Side-chain replacements in a minibinder against the PLEKHA6 PH domain

The target is the PH domain of human Pleckstrin homology domain-containing family A member 6.

Target sequence: PVTKAGWLFKQASSGVKQWNKRWFVLVDRCLFYYKDEKEESILGSIPLLSFRVAAVQPSDNISRKHTFKAEHAGVRTYFFSAESPEEQEAWIQAMGEAAR

Starting minibinder sequence: MSAAARKKMNALFRKIYKKQKKESKAAVINIGKKIKEVRKKIKTSGGELGEKYKAELAELKRKKKINKDLIIELAIEIRKNQ

Modelled complex:
């Protein structure tokens, strides 16, 4: 059962820090992303257990609007950008709950 | 959802959680090394610098505990998805 699905931009994890638009699907405690809503092939997955999900801080040096992060202490941080502040908040809430 | 689809989903989650568990185990080892280094610096530092290292040590211990607790939780999640 899908908790939430929709478009988000995700910052590339390596190389040039470009933003890629991906179709994200939150199921249980994992976030999956695809090229588009057809969901033909999983591009990646992000297990959210023990991640902290929150809006970015100035120290994150992210200027893109409606950006939020999922961070796991001592391991990694992911950055996402929503299309609106309403979607930003909805994703933070849904992902934060999955991370608990 | 069919039984076959649920079984396939469980296998996918097990794979994802096993990878996360491996990463958290590596993090615990790496953080442990950093803790040893910071403790040495605390022994030879005083004043404002010593307090900076003590704060760094506390943060490292917090990160280590989070990863250790997660390793246990992930083992449980893996069993749930057998």
């Amino acid at each position: 059962p899908v908790t939430k699905a929709g478009w988000l931009f995700k910052q590339a994890s390596s190389g040039v820090k470009q933003w890629n638009k991906r179709w994200f699907v939150l199921v249980d405690r994992c976030l999956f992303y695809y090229k588009d809503e057809k969901e033909e092939s999983i591009l990646g997955s992000i297990p959210l257990l023990s991640f902290r999900v929150a809006a970015v801080q100035p120290s994150d040096n992210i200027s893109r609007k409606h950006t939020f992060k999922a961070e796991h202490a001592g391991v990694r941080t992911y950055f996402f950008s929503a299309e609106s502040p309403e979607e930003q908040e909805a994703w933070i809430q849904a992902m934060g709950e999955a991370a608990r | 959802m069919s039984a076959a689809a649920r079984k396939k989903m469980n296998a996918l989650f097990r794979k994802i959680y096993k990878k996360q568990k491996k990463e958290s185990k590596a993090a615990v080892i790496n953080i442990g090394k950093k803790i040893k280094e910071v403790r040495k610096k605390i022994k030879t530092s005083g004043g404002e610098l010593g307090e900076k290292y003590k704060a760094e040590l506390a943060e490292l211990k917090r990160k280590k505990k989070i990863n250790k607790d997660l390793i246990i939780e992930l083992a449980i999640e893996i069993r749930k998805n057998q």

All structures and binding outcomes described here are computed, and none is measured.

The first candidate carries N67Q, in the binder's second helix, where Asn67 hydrogen-bonds to the backbone of target Ala73. It underperforms the starting design in silico by a wide margin, so that design remains the incumbent. No reliable bound arrangement emerges. Glutamine keeps the amide but adds a methylene, which probably puts it out of register with a backbone partner that has little freedom to move.

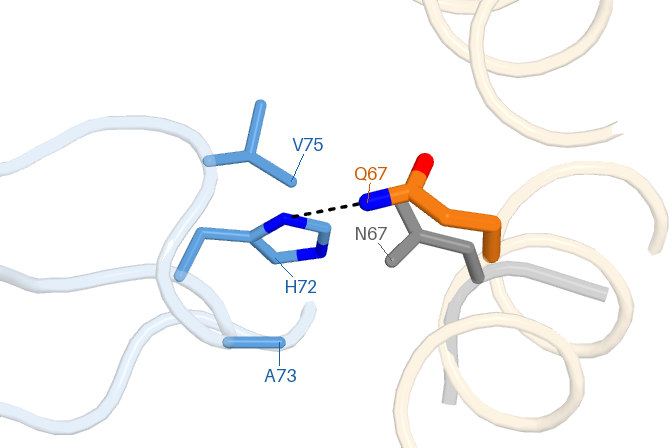
N67Q is shown with the old side chain in gray, the new one in orange, and target His72, Ala73 and Val75 in blue. The close-ups each come from a single predicted structure, whose polar contacts are dashed; the discussion ignores those that don't recur across predictions.

In the first helix, L12F replaces a binder leucine that rests against target Phe32. This candidate underperforms heavily in silico, and its placement on the target is uncertain. Two aromatic rings can pack well together, but the larger, stiffer phenylalanine may not fit the space that leucine occupies.

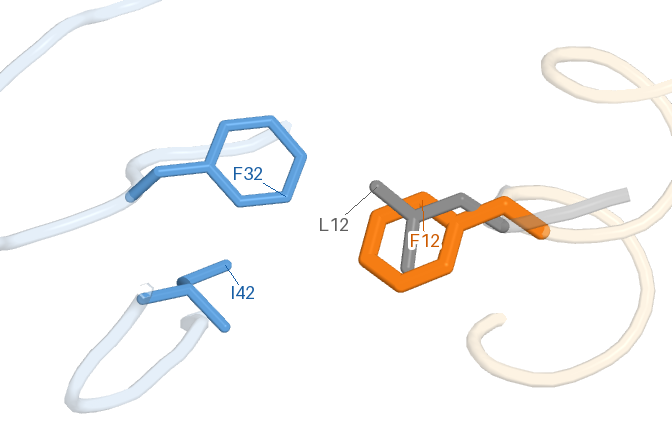
L12F is shown with target Phe32 and Ile42.

The next candidate combines Y17F and E73K. Binder Tyr17, in the first helix, lies against target Cys30 and Pro47, while binder Glu73, in the second, contacts target Leu49. The pair performs about level with the incumbent in silico and is not kept. Both new side chains retain the old contacts. This suggests that the ring at 17 matters more than its hydroxyl, and that position 73 touches the target through aliphatic carbons, which glutamate and lysine both supply.

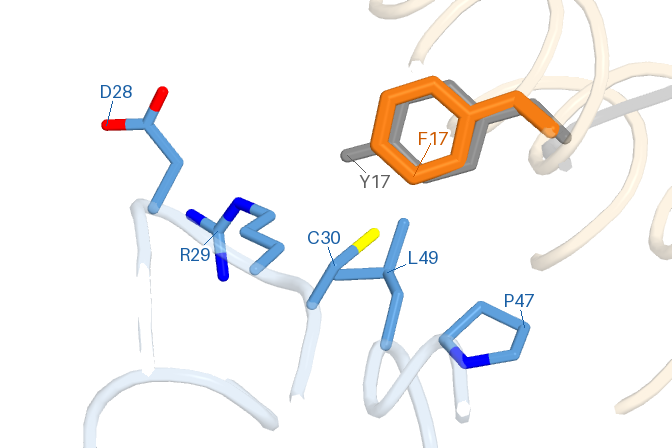
Y17F is shown with target Asp28, Arg29, Cys30, Pro47 and Leu49.

Q20V changes a first-helix glutamine that both packs against target Pro47 and hydrogen-bonds to the backbone of target Leu49. In silico, the candidate greatly underperforms the incumbent, with no dependable model of the complex. Valine is shorter, has no side-chain group for that hydrogen bond and is less suited to a helix, any of which could contribute.

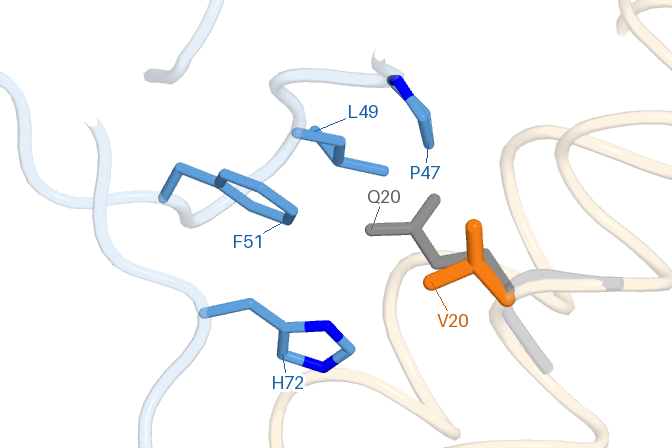
Q20V is shown with target Pro47, Leu49, Phe51 and His72.

I16K and S24Y come together in the first helix. Binder Ile16 sits among target Cys30, Phe32 and Pro47, whereas binder Ser24 only grazes target His72. The combination underperforms severely in silico and cannot be placed with confidence. Burying a lysine charge in a nonpolar patch is likely to be costly, and tyrosine may crowd the space around position 24, but the two effects cannot be separated.

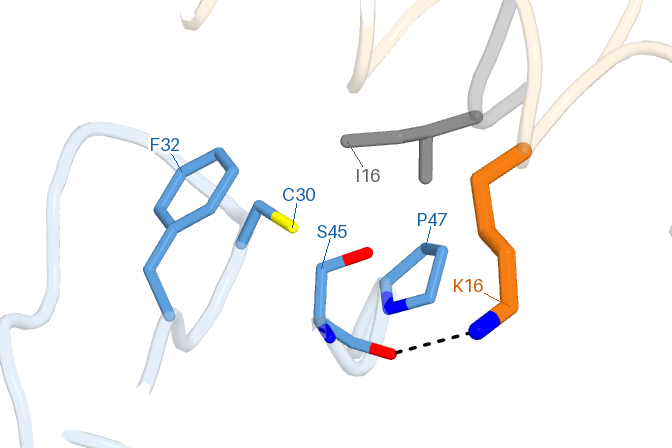
I16K is shown with target Cys30, Phe32, Ser45 and Pro47.

Another candidate pairs I31T with E77R. Binder Ile31, in the first helix, has no consistent contact with the target, and binder Glu77, in the second, brushes target Leu49. The result is roughly a tie in silico, and the starting design stays. Arg77 packs against target Leu49 but approaches the like charge of target Arg29. Elsewhere, binder Leu12 gains contact with target Ile42, and binder Arg62 comes near target Arg52. Added packing and added repulsion may offset each other, with the share of I31T unknown.

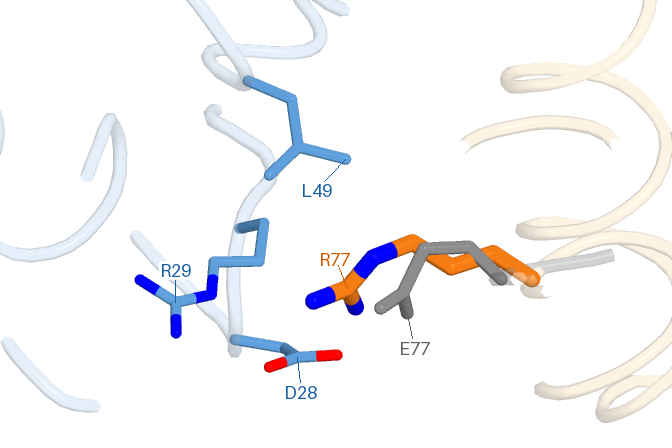
E77R is shown with target Asp28, Arg29 and Leu49.

Y17M and L74V alter one residue in each helix: binder Tyr17, which contacts target Cys30 and Pro47, and binder Leu74, at the fringe of target Leu49. This candidate underperforms by a large margin in silico and yields no trustworthy contacts. Since phenylalanine is tolerated at 17, loss of the aromatic ring is a plausible cause, although the branched valine could also weaken the second helix.

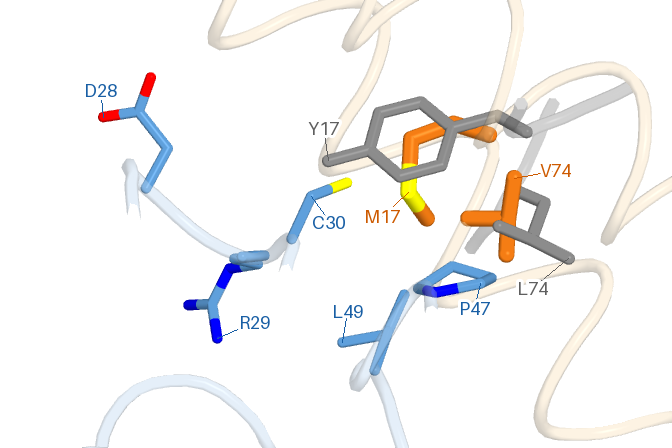
Y17M and L74V are shown with target Asp28, Arg29, Cys30, Pro47 and Leu49.

F13K is tried with Q20I. Binder Phe13, in the first helix, spreads across target Val27, Asp28, Cys30 and Phe32, while binder Gln20 engages target Pro47 and the Leu49 backbone. Together they underperform drastically in silico, leaving the bound arrangement unresolved. Lysine probably cannot stand in for the broad nonpolar ring, even with an aspartate nearby. However, isoleucine lacks the amide just as valine does, so Q20I alone might account for the result.

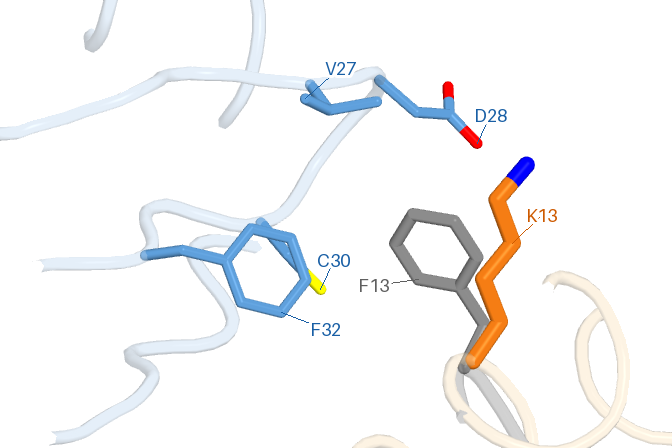
F13K, laid onto the earlier design's pose, is shown with target Val27, Asp28, Cys30 and Phe32.

K63Q replaces a second-helix lysine that leans on target Ala73. The candidate outperforms the starting design in silico and becomes the incumbent. Gln63 keeps that contact and extends it to target Gly74. These small loop residues leave their backbone accessible, and a long, neutral amide side chain may settle against it more readily than a charged one that prefers water.

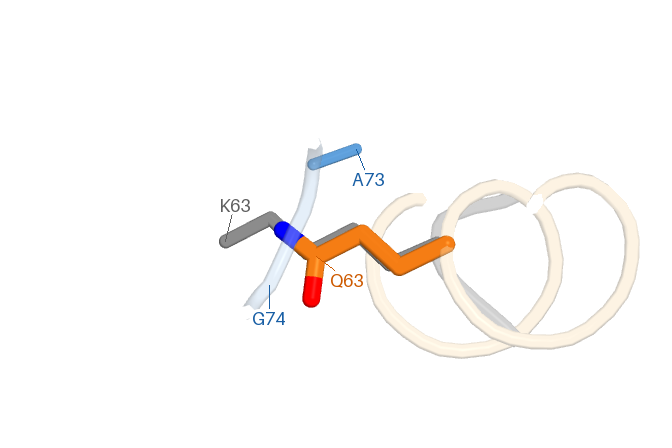
K63Q is shown with target Ala73 and Gly74.

With K63Q carried forward, R62E reverses the charge of the neighboring binder arginine, which makes only glancing contact with target Ala73. Performance in silico is essentially unchanged, and the replacement is dropped. Glu62 has no persistent contact with the target, so the position is probably too peripheral for its charge to matter much.

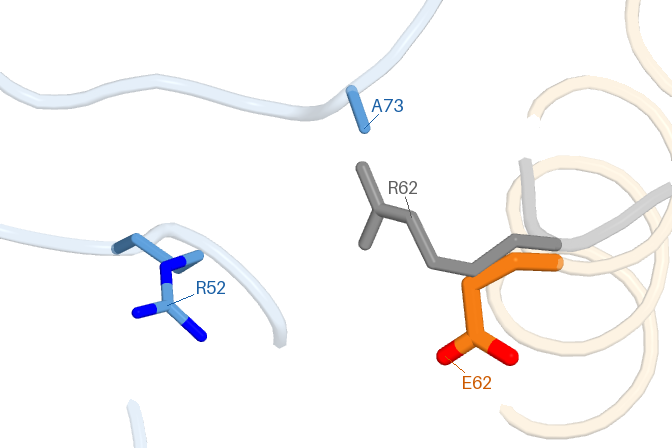
R62E is shown with target Arg52 and Ala73.

S24P changes the first-helix serine that lightly touches target His72. In silico it underperforms the incumbent by far, and no convincing complex is predicted. Such a light contact hardly explains the size of the loss. More likely proline, which lacks a backbone amide hydrogen, distorts the helix that carries binder Gln20 and Glu23.

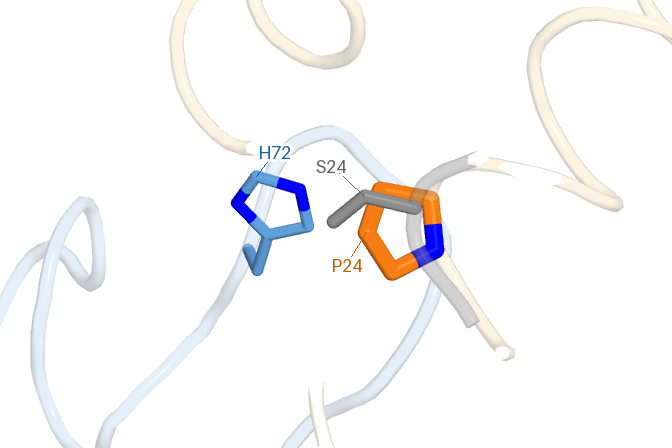
S24P is shown with target His72.

Q63S and E77N both fall in the second helix. In the incumbent, binder Gln63 lies against target Ala73 and Gly74, and binder Glu77 forms a salt bridge with target Arg29 while sitting near the like charge of target Asp28. The candidate underperforms in silico and is set aside. Ser63 scarcely reaches the loop, and Asn77 only skims target Leu49. Binder Asn67 loses its hydrogen bond to the target Ala73 backbone, though binder Tyr17 gains one to target Asp28. A looser hold on the loop is a reasonable explanation, but the lost salt bridge may contribute.

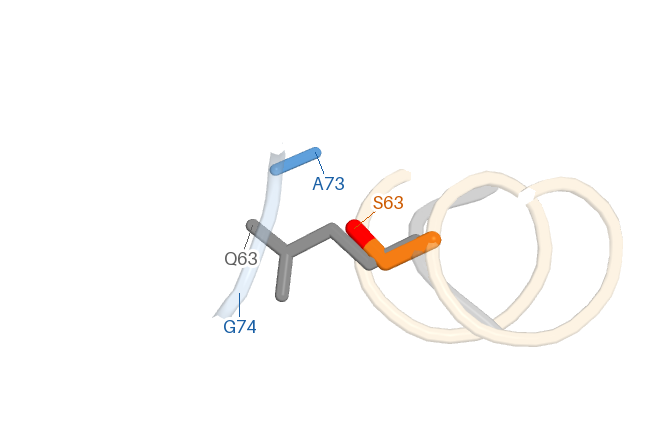
Q63S is shown with target Ala73 and Gly74.

L70A shortens a second-helix leucine that contacts target Leu49, Ser50 and His72. It roughly matches the incumbent in silico and is not adopted. Ala70 keeps only faint contact with those residues, while binder Ser24 gains a hydrogen bond to target His72. That bond may compensate, or the leucine may contribute less than its contacts suggest.

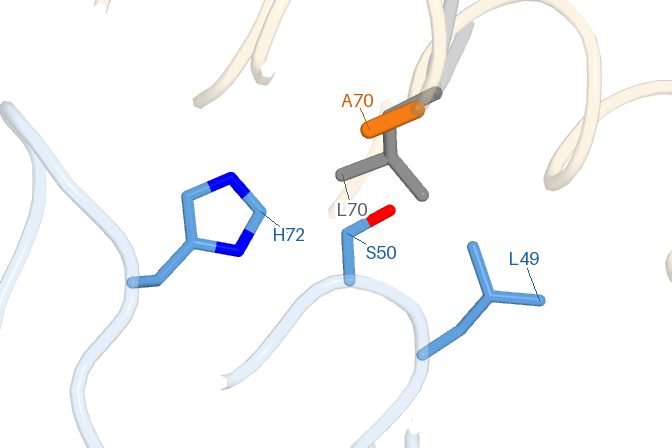
L70A is shown with target Leu49, Ser50 and His72.

I16H and S24H place two histidines in the first helix. In the incumbent, binder Ile16 nestles among target Cys30, Phe32, Ser45 and Pro47, and binder Ser24 is just within reach of target His72. The pair underperforms sharply in silico, with no well-defined bound position. As with I16K and S24Y, polarity at 16 comes with bulk at 24, so either or both could be responsible.

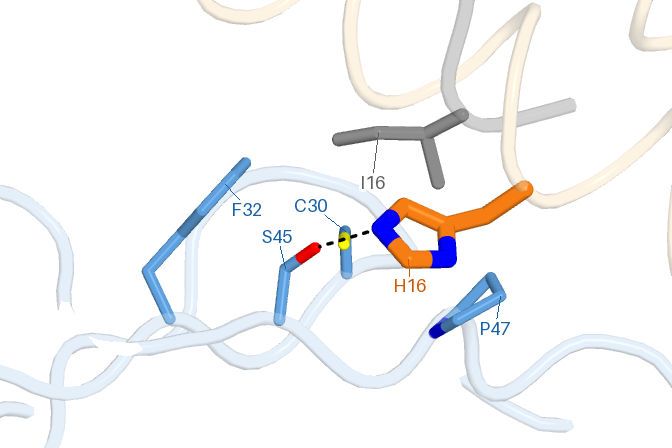
I16H is shown with target Cys30, Phe32, Ser45 and Pro47.

A58V and E59D change adjacent second-helix residues, neither in regular contact with the target. This candidate outperforms the incumbent in silico, and both replacements are carried forward with K63Q. Val58 and Asp59 also make no lasting target contact. Elsewhere, binder Ser24 gains a hydrogen bond to target His72, and binder Ile66 packs against target Ala73. Binder Phe13 loses contact with target Val27, and binder Glu77 loses its salt bridge to target Arg29. These mixed changes do not clearly explain the gain, which may reflect a small shift in how the helices sit.

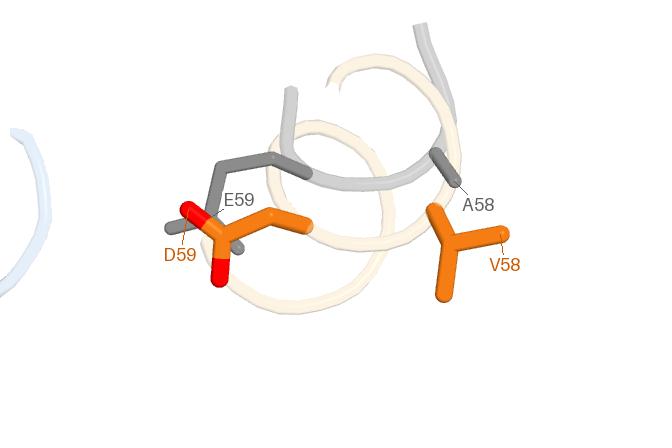
A58V and E59D are shown, with no target residue close enough to be drawn.

E23D is combined with L70S. Binder Glu23, in the first helix, forms a salt bridge with target Arg76, and binder Leu70 covers target Leu49, Ser50 and His72. The combination underperforms in silico, so the incumbent stands. Asp23 keeps the salt bridge, and Ser70 trades the packing for a hydrogen bond to target Ser50. Binder Lys19 now approaches the like charge of target Arg76, and binder Ile66 leaves target Ala73. Binder Gln63 gains a hydrogen bond to the target Gly74 backbone, and binder Leu74 packs against target Leu49. Because alanine is tolerated at 70, lost bulk alone is an unlikely cause. Serine's polarity or aspartate's shorter reach may matter more.

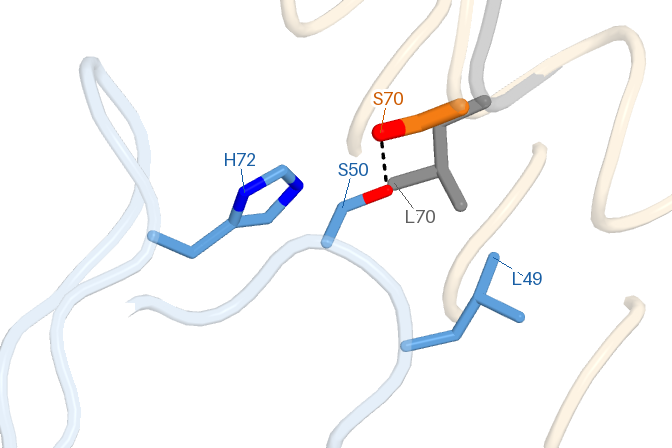
L70S is shown with target Leu49, Ser50 and His72.

E77R is tried on its own, in an incumbent where binder Glu77 makes only marginal contact with target Leu49. It outperforms that design in silico and is kept. Arg77 packs against target Leu49 despite lying near target Arg29, and binder Gln63 gains a hydrogen bond to the target Gly74 backbone. Binder Tyr17 loses contact with target Pro47, as does binder Ile66 with target Ala73. Arginine's long aliphatic stem may supply useful packing. The same local contacts accompany the earlier tie, however, so the benefit may depend on the replacements adopted since, or on the absence of I31T.

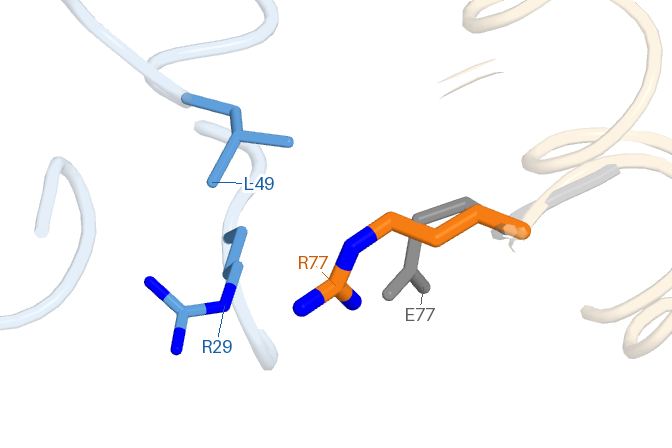
E77R is shown with target Arg29 and Leu49.

The best design overall carries A58V, E59D, K63Q and E77R. It far outperforms the starting design in silico, and its interface is predicted with confidence.

Final sequence: MSAAARKKMNALFRKIYKKQKKESKAAVINIGKKIKEVRKKIKTSGGELGEKYKAELVDLKRQKKINKDLIIELAIRIRKNQ

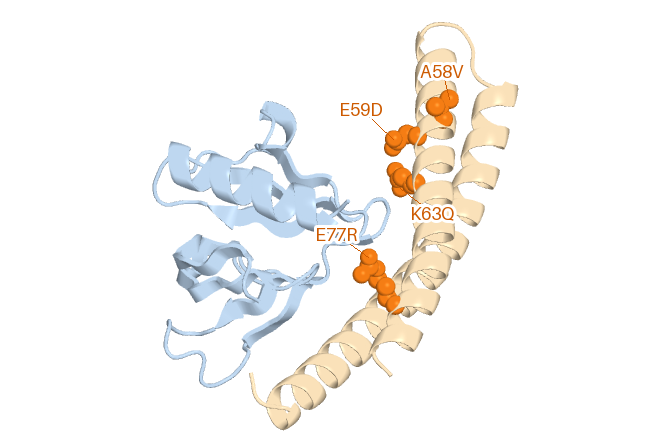
The whole final complex is shown with the target in pale blue, the binder in pale orange, and the side chains changed by A58V, E59D, K63Q and E77R as orange spheres.

The predictions favor a first helix that lays nonpolar side chains over target Val27, Cys30, Phe32 and Pro47: leucine at binder position 12, phenylalanine at 13, isoleucine at 16 and an aromatic ring at 17. Farther along, they favor polar contacts, from binder Gln20 to the target Leu49 backbone, binder Glu23 to target Arg76 and binder Ser24 to target His72. Single replacements support keeping Leu12 and Gln20, whereas the preferences at 13, 16, 17 and 23 are inferred from paired changes.

On the second helix, predicted binding is best with amides whose lengths suit the target's His72 to Gly74 segment, namely glutamine at binder position 63 and asparagine at 67. Position 70 accepts leucine or alanine, and positions 62 and 73 appear to tolerate either charge. Arginine at 77 helps in the final context, and binder Val58 and Asp59 help as a pair for reasons that remain unclear. The predictions argue against phenylalanine at 12, branched nonpolar residues at 20, proline at 24 and a longer amide at 67. With less certainty, they also disfavor charged or polar residues at 13 and 16, loss of the ring at 17, bulk at 24, and serine at 63 or 70.